The surface that the binder covers on UPF0178 protein HMPREF9453_00014, from Bacillota, is mostly helical, with exposed hydrophobic side chains set among charged ones. The binder is a 63-residue minibinder with two helices and an N-terminal loop.

Target sequence: MKVLIDGDGCPVIAETERAAALYGLEVLIFCDTSHLISSRTSRVILVDQGRDAADWAIISAAKKGDLVITQDYGLASLVLSRKAYGFHQNGWQYRDENIESLLMERYEAGKARRSARNHLKGPPKRDKRQNELFFQRLCAFLEKVKDK

Starting binder: QPPGFGLSEEDVEFLREFFKTKRALAEEAVAALDAGDEERFARLRGRMDDVRREMHREFRRRQ

Folding the sequences together gives this model.
């Protein structure tokens, strides 16, 4: 198993690297030339700007049973079609059975905010506890799926 | 509460059709990638985004 990070807007690169290190997993970080990422422990792969260039590079590198970290539901759909695992930066696994449900929940939340005229209230600002929760959930996932 | 509780049955069916279409496009896009067809992959990936944007527009129109 390799761990592939969609570097575009990923707030949990360090936490992913920590978890991967505990399980001896190779980490690849994909980023474009406009948002360079450096890492001392992970291989950084530069891609052309644009969603399709990043997705091409990630899915080309992904094999069945690899893990992809992304917040993009489009890429997550490609990951699942590759028979790889997809993990969201909020610490949950993408699955065919839950992507539809998660989309409906987000749509309900958006509808409720528009009805309440609460345009000043987006999702809460991400904090360190969310990143630590992600790390714990990712480790629990890796423990469950590691080849025993 | 069950997923989609705050949505009508029509809203749920509408969203499911877009998700089904996007999933089929994702499978086709991965097949294009496996065939080395970068141009077709890019086109299909763009259609996945178009479907998502259309879904958003259509759902807002139904409000």
């Amino acid at each position: 198993m390799k761990v592939l990070i969609d570097g575009d807007g990923c707030p949990v690169i360090a936490e992913t690297e920590r978890a991967a290190a505990l399980y001896g997993l190779e980490v690849l970080i994909f980023c474009d030339t406009s948002h360079l990422i450096s890492s001392r422990t992970s291989r950084v792969i530069l891609v052309d700007q644009g969603r399709d260039a990043a997705d091409w590079a990630i899915i080309s590198a992904a094999k069945k049973g690899d893990l992809v970290i992304t917040q993009d539901y489009g890429l997550a759909s490609l990951v699942l079609s590759r028979k790889a695992y997809g993990f969201h930066q909020n610490g949950w696994q993408y699955r065919d059975e839950n992507i539809e449900s998660l989309l409906m929940e987000r749509y309900e939340a958006g509808k409720a905010r528009r009805s309440a005229r609460n345009h000043l209230k987006g999702p809460p600002k991400r904090d360190k506890r969310q990143n630590e929760l992600f790390f714990q959930r990712l480790c629990a996932f890796l423990e469950k799926v590691k080849d025993k | 509460q069950p997923p989609g509780f705050g949505l009508s049955e029509e809203d749920v069916e509408f969203l499911r059709e877009f998700f089904k279409t996007k999933r089929a496009l994702a499978e086709e896009a991965v097949a294009a990638l496996d065939a080395g067809d970068e141009e077709r992959f890019a086109r299909l990936r763009g259609r996945m985004d178009d479907v998502r944007r259309e879904m958003h527009r259509e759902f807002r129109r139904r409000q």

All structures and binding effects here are computed, not measured, and may be mistaken. Each round makes its edits to the template, the best design so far, which is initially the starting binder. Edits always refer to the binder, and target residues are identified as such. Because the edits come in groups, an outcome belongs to the whole group.

Round 1. What do F19W, E27R and L33F, all in the first helix, do to binding?

Prediction: binding is much weaker, and the edits are dropped. In the template, F19 rests on target E100, E27 grazes target S81, and L33 fits against target W56, I59 and S60. The variant has no reliable placement on the target. Two larger rings and a charge reversal arrive together, so crowding is plausible but cannot be traced to one position.

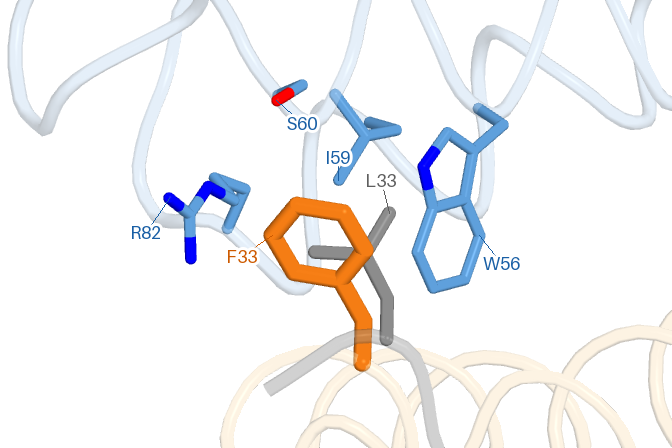
L33F beside target W56, I59, S60 and R82, with the old side chain gray, the new one orange and target residues blue. Throughout, dashed lines are the polar contacts of just the one model drawn; some don't hold up in repeat predictions, and the text doesn't count them.

Round 2. How does the template respond to R16L in the first helix and F41Y in the second?

Prediction: affinity falls steeply, so the template stays. R16 only brushes target E100 and M104, whereas F41 lies against target D55, W56 and L78. A tyrosine hydroxyl can be costly in such a partly hydrophobic site, though the modelled complex is too uncertain to show whether that is the cause.

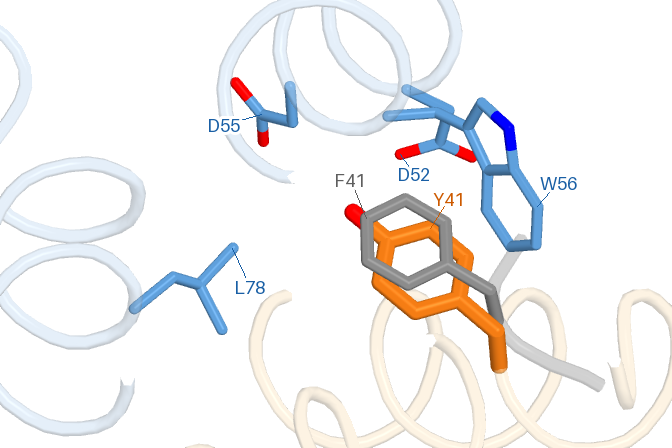
F41Y with target D52, D55, W56 and L78.

Round 3. What happens with a histidine in each helix, R16H and F59H?

Prediction: binding is weaker, and neither edit is kept. F59 packs against target Y107. H59 keeps that contact, touches target K111, and hydrogen-bonds to target Y107 and R114, while H16 remains marginal. The new contacts do not explain the decline, a reminder that extra hydrogen bonds need not improve a design.

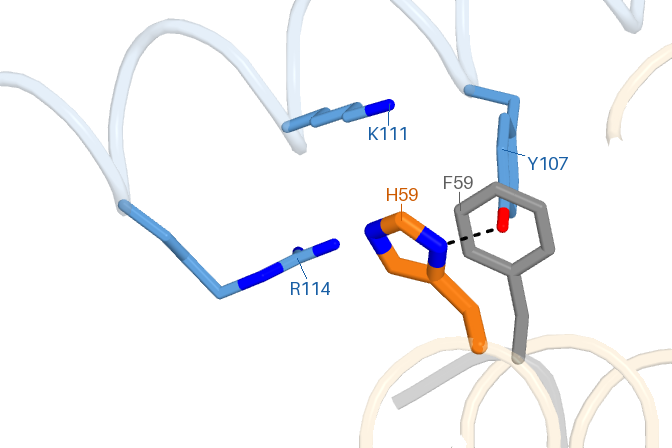
F59H with target Y107, K111 and R114.

Round 4. What follows from replacing two phenylalanines, with F19R and F59Q?

Prediction: affinity falls, leaving the template unchanged. R19 turns the packing against target E100 into a salt bridge, and Q59 still leans on target Y107. However, the binder's N-terminal loop loses the backbone hydrogen bonds from F5 and G6 to target E108, along with the packing of L7 there. The new charge pair may not repay those losses.

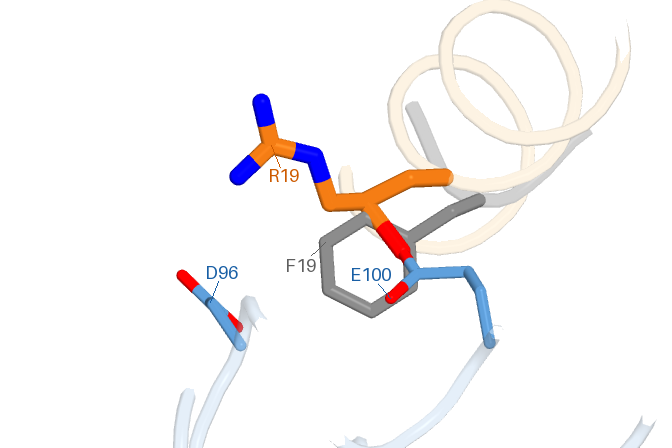
F19R near target D96 and E100, with the old binder laid onto the new pose.

Round 5. Where do G6H, D34Q and R45Q take the design?

Prediction: toward far weaker binding, so they are discarded. The backbone of G6 bonds to target E108 in the template, D34 pairs with target R82, and R45 with target D55 and D72. Neutral glutamines cannot form these salt bridges, which may be why no dependable binding position emerges.

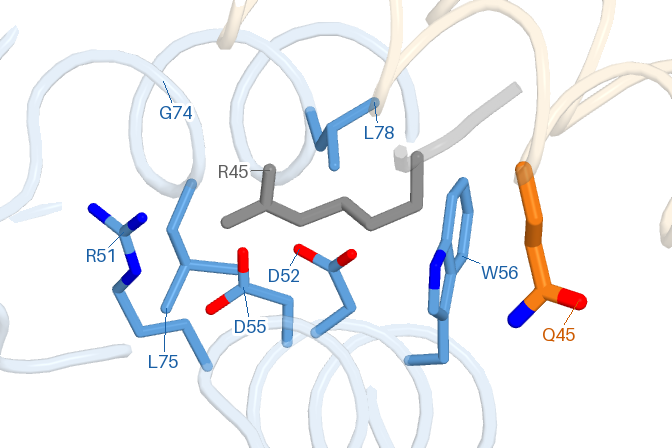
R45Q amid target R51, D52, D55, W56, G74, L75 and L78.

Round 6. What is the effect of P3Q in the N-terminal loop with A26W in the first helix?

Prediction: affinity drops sharply, and the template stands. P3 touches target S101, and A26 sits against target S77. The variant's position is unresolved. Where an alanine's methyl group already reaches the target, tryptophan may simply not fit.

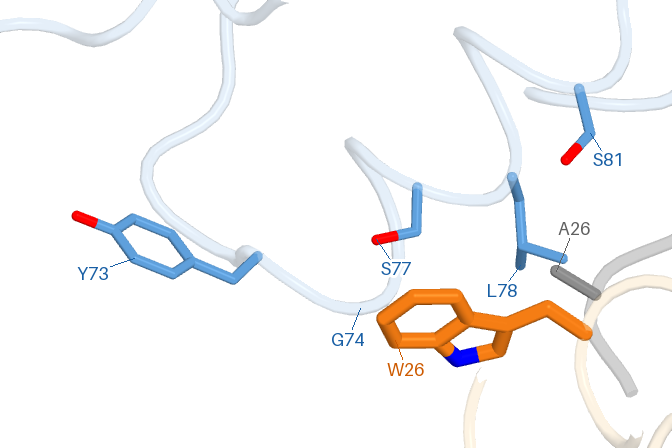
A26W with target Y73, G74, S77, L78 and S81.

Round 7. How do the aromatic edits F19Y, G36F and F41Y fare together?

Prediction: binding is weaker, and they go no further. The binder shifts, and Y19 rests on target D96 instead of E100. Y41 retains target W56 but not the D55 and L78 contacts of phenylalanine, while F36, between the helices, hardly reaches target W56. R23 gains a hydrogen bond to target S81, but the N-terminal loop loses contacts. Both designs containing F41Y do worse, suggesting that phenylalanine suits this site better.

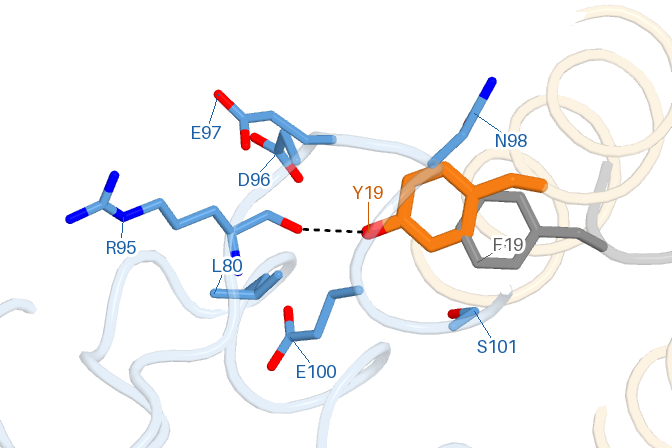
F19Y with target L80, R95, D96, E97, N98, E100 and S101.

Round 8. What about the neighbouring first-helix edits A26K and E27D?

Prediction: a large fall in affinity rules out the pair. A long, charged lysine replaces the methyl group against target S77, and aspartate shortens a side chain that only skims target S81. No trustworthy complex results. As with A26W, lack of room at position 26 is a reasonable guess.

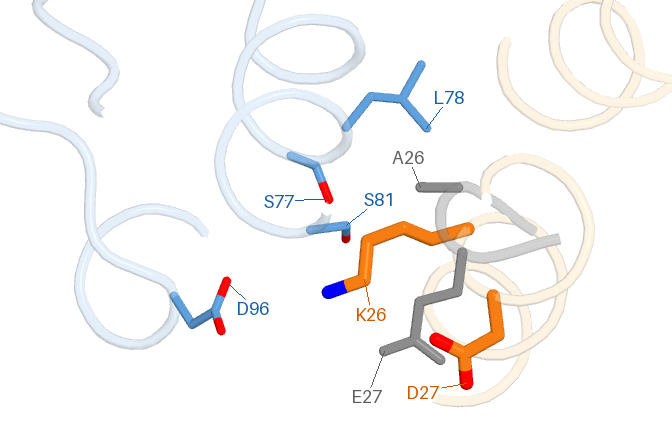
A26K and E27D with target S77, L78, S81 and D96.

Round 9. How does binding change with E27L, E38L and F59E?

Prediction: it is much weaker, and the template is retained. The leucines remove charges beside target S81 and W56, while glutamate replaces the ring that meets target Y107. Leucine might seem a natural partner for tryptophan, but without a credible placement, none of these effects can be judged separately.

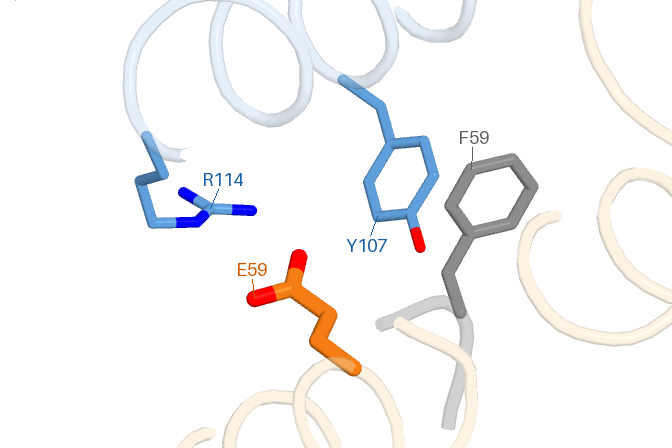
F59E with target Y107 and R114.

Round 10. What comes of F5K in the N-terminal loop and V30Y in the first helix?

Prediction: affinity falls, so both are set aside. V30 packs on target L78 and S81. The larger Y30 reaches target I59, S81 and R82 and hydrogen-bonds to the backbone of target L78. The binder moves, however, parting A26 from target S77 and L33 from target W56, and K5 lacks the earlier backbone bond to target E108. Tyrosine may gain its contacts at its neighbours' expense.

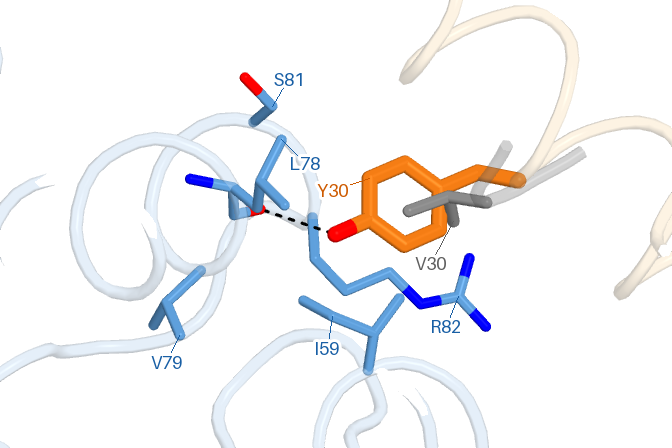
V30Y with target I59, L78, V79, S81 and R82.

Round 11. What do G4W, A42L and F59T do in combination?

Prediction: binding weakens greatly, and nothing carries forward. In the template, G4 bonds through its backbone to target E108, A42 touches target D52, and F59 meets target Y107. The edits enlarge two small residues and remove an aromatic ring. Any could matter, since the variant cannot be placed with confidence.

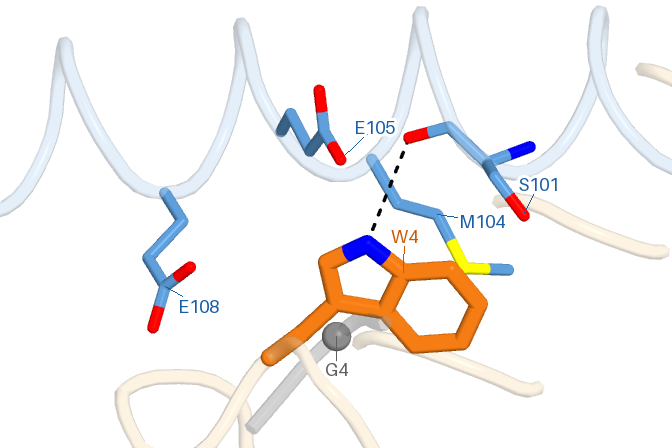
G4W with target S101, M104, E105 and E108.

Round 12. How does the design take R23Y, D37M and A42E?

Prediction: affinity is far lower, and the template holds. R23 and D37 make only glancing contact with target D96 and W56, respectively. In the second helix, A42E puts a negative charge where alanine touches target D52. Repulsion is possible, but there is no reliable structure to confirm it.

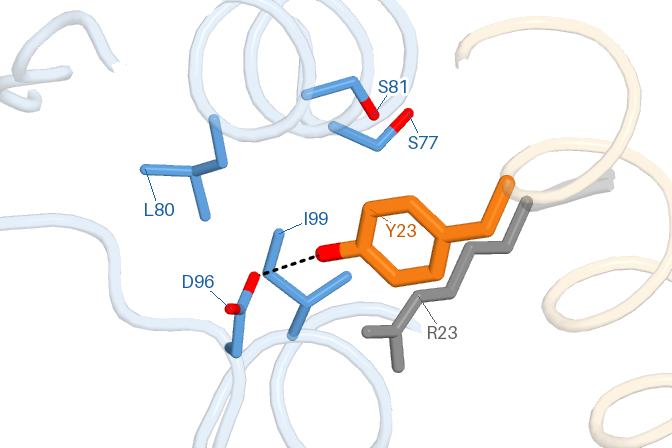
R23Y with target S77, L80, S81, D96 and I99.

Round 13. What results from G4A in the N-terminal loop and M48E in the second helix?

Prediction: weaker binding, so the edits are left behind. M48 covers target G74 and L78, whereas E48 just grazes target R51 and G74. A4 lacks glycine's backbone bond to target E108, and R45 loses its salt bridge to target D72. A carboxylate is probably a poor substitute for methionine against a leucine.

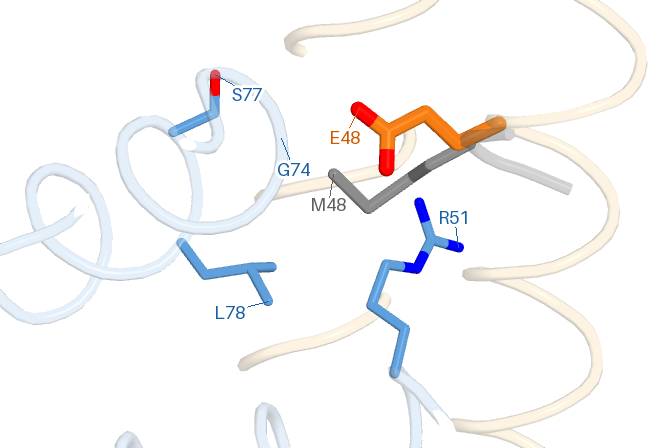
M48E with target R51, G74, S77 and L78.

Round 14. What happens when G36V and D37I alter the loop between the helices?

Prediction: affinity falls a long way, and the template is unchanged. Both original residues have only a faint contact with target W56, so lost contacts hardly explain the variant's uncertain placement. Glycine and aspartate often suit tight turns, and branched hydrophobic residues might strain this one.

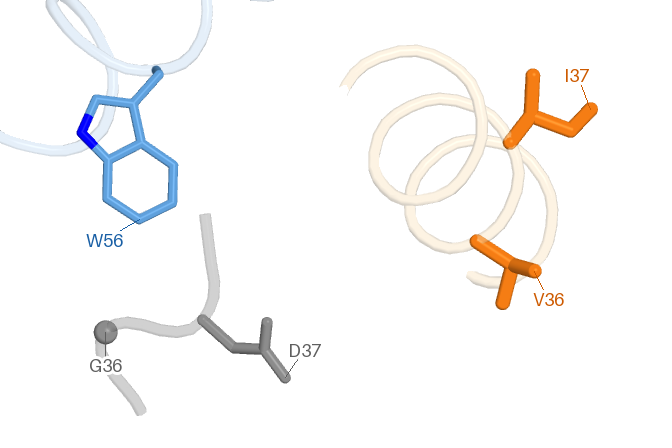
G36V and D37I near target W56, with the variant laid onto the earlier design's pose.

Round 15. What is the outcome of R23Q and L33V in the first helix?

Prediction: binding is stronger, and this design becomes the template. V33 keeps all of leucine's partners, target W56, I59 and S60, with a shorter side chain. Q23 packs against target E97, where arginine only brushed target D96. The binder shifts, bringing L7 onto target L103, and L15 and F19 onto target L102. The smaller side chains may permit this new seating, which does better despite losing the bonds from F5 and G6 to target E108.

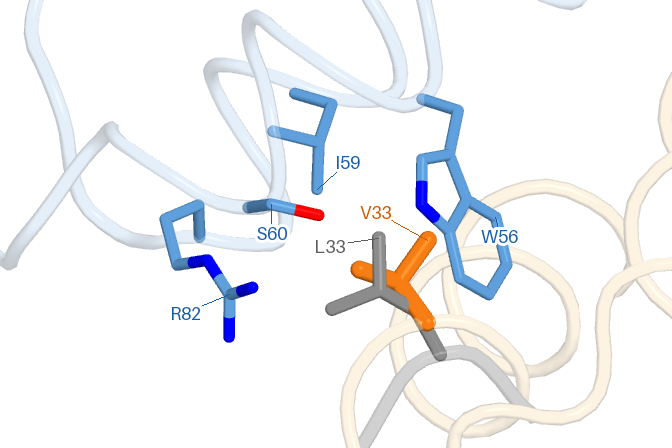
L33V with target W56, I59, S60 and R82.

Round 16. What do F19S, K22R and E38T do to this template?

Prediction: affinity rises, and all three edits join the template. The binder moves again. F19 had packed against target E97, S101 and L102, whereas S19 hydrogen-bonds to target E100 and the backbone of target D96. K22 had paired with target E105. R22 instead forms salt bridges with target D96 and E100, hydrogen-bonds to target S77 and the D96 backbone, and packs against target I99. T38 keeps the contact with target W56.

Arginine can donate several hydrogen bonds at once, which suits this acidic patch, and a small serine may give it room. That would fit the poorer results with large replacements at position 19, although those were made on the starting binder.

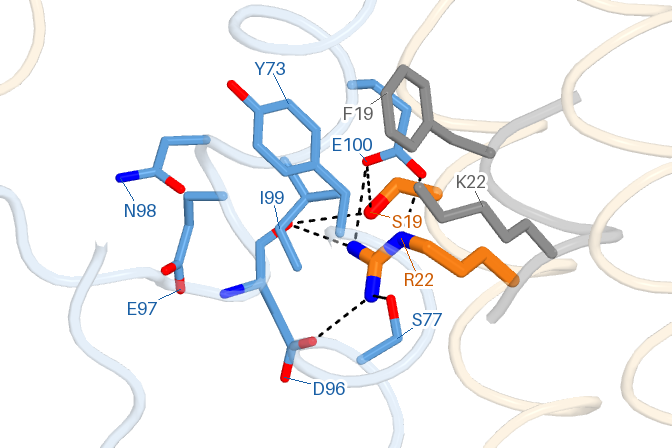
K22R and F19S with target Y73, S77, D96, E97, N98, I99 and E100.

Round 17. How do F18G, R43E and R52Q affect binding?

Prediction: binding is about the same, and the template stays. Position 18 scarcely touches target E100 before or after, position 43 has no steady partner, and Q52 rests on target L103 as arginine did. The binder's M55 loses contact with target L103 and M104 at little apparent cost.

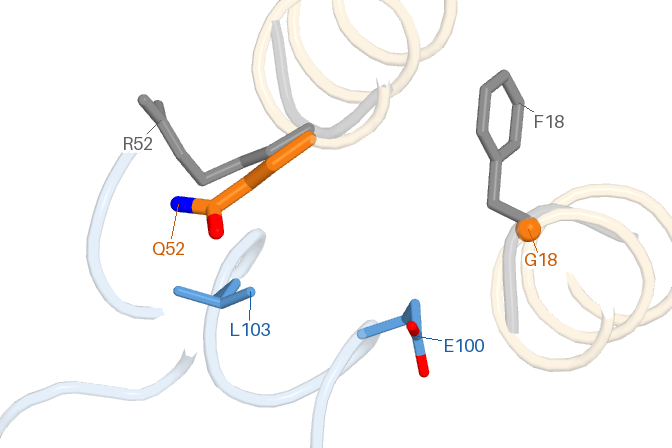
R52Q and F18G with target E100 and L103.

Round 18. What follows from A26V, D37L and A42V, one in each helix and one between them?

Prediction: affinity falls, and the edits are not adopted. V26 meets target S77 and L78 as alanine did, V42 makes fuller contact with target D52, and L37 remains peripheral to target W56. Meanwhile, L15 leaves target E100, S19 loses its bond to the target D96 backbone, and R22 no longer packs on target S77. The added bulk may hold the first helix slightly away from these partners.

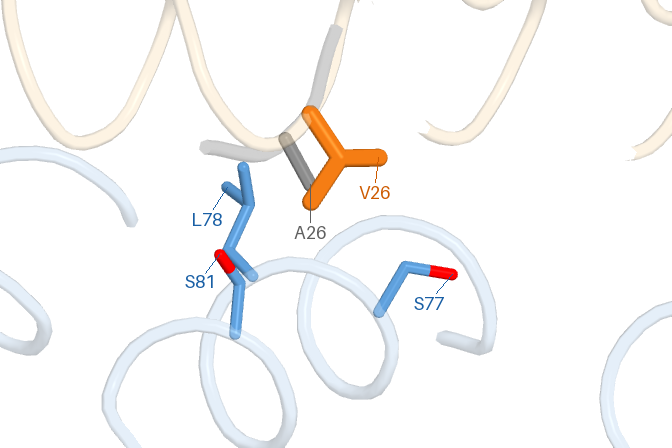
A26V with target S77, L78 and S81.

Round 19. What do G4P, E28R and H56I change?

Prediction: affinity is essentially level, so the template is kept. G4 by now only skims target E105, and neither P4 nor either residue at position 28 has a lasting contact. In the second helix, I56 packs on target M104 and Y107 just as histidine did. The binder's R60 gains packing on target Y107 while its M55 loses target M104, perhaps an even trade.

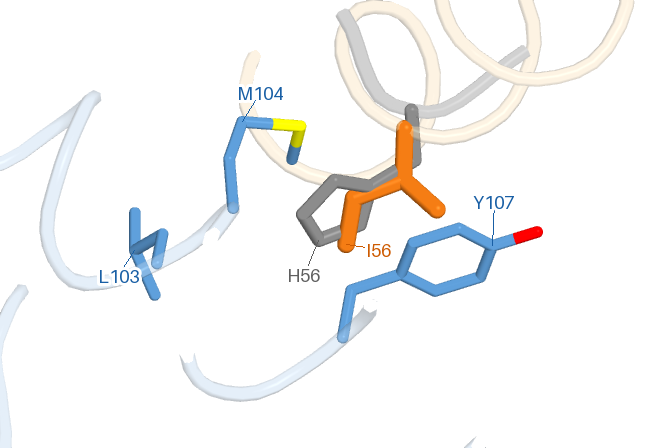
H56I with target L103, M104 and Y107.

The best design overall comes from round 16 and carries F19S, K22R, R23Q, L33V and E38T. Its modelled interface is confident, and its predicted binding is much stronger than that of the starting binder.

Final binder: QPPGFGLSEEDVEFLREFSKTRQALAEEAVAAVDAGDTERFARLRGRMDDVRREMHREFRRRQ

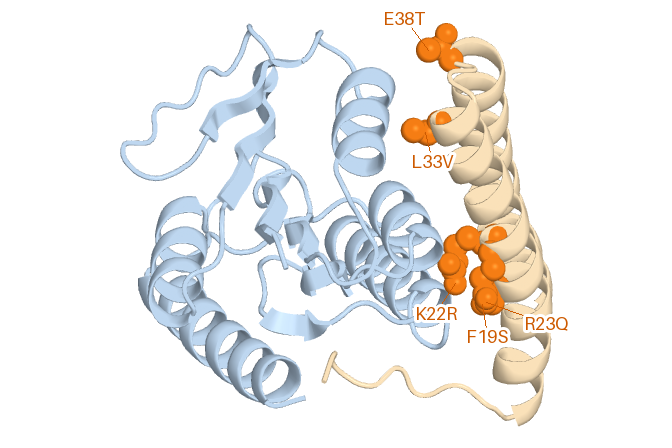
The whole final complex, with the target pale blue, the binder pale orange and side chains that differ from the start as orange spheres.

For this target, the predictions favor compact hydrophobic side chains along the first helix: A26 against target S77 and L78, V30 against target I59, L78 and R82, and V33 against target W56, I59 and S60. From the second helix, F41 covers target W56 and L78, and M48 adds to the cover on target L78. The binder's C-terminal end lies across target L103, M104 and Y107, with some freedom at binder positions 52 and 56.

Around this packing, the predictions favor well-matched polar partners. A small hydroxyl at binder position 19 and an arginine at 22 engage target D96 and E100, with a neutral glutamine alongside at 23. Binder D34 pairs with target R82, R45 with target D55, and D49 with target R51. The N-terminal loop's early bonds to target E108 appear dispensable.

Changes to avoid, with the caution that none was tested alone, are extra bulk at binder positions 26, 30, 33 and 42, tyrosine at 41, a negative charge at 48, polar replacements at 59, hydrophobic residues in the turn at 36 and 37, and removal of the charges at 34 and 45.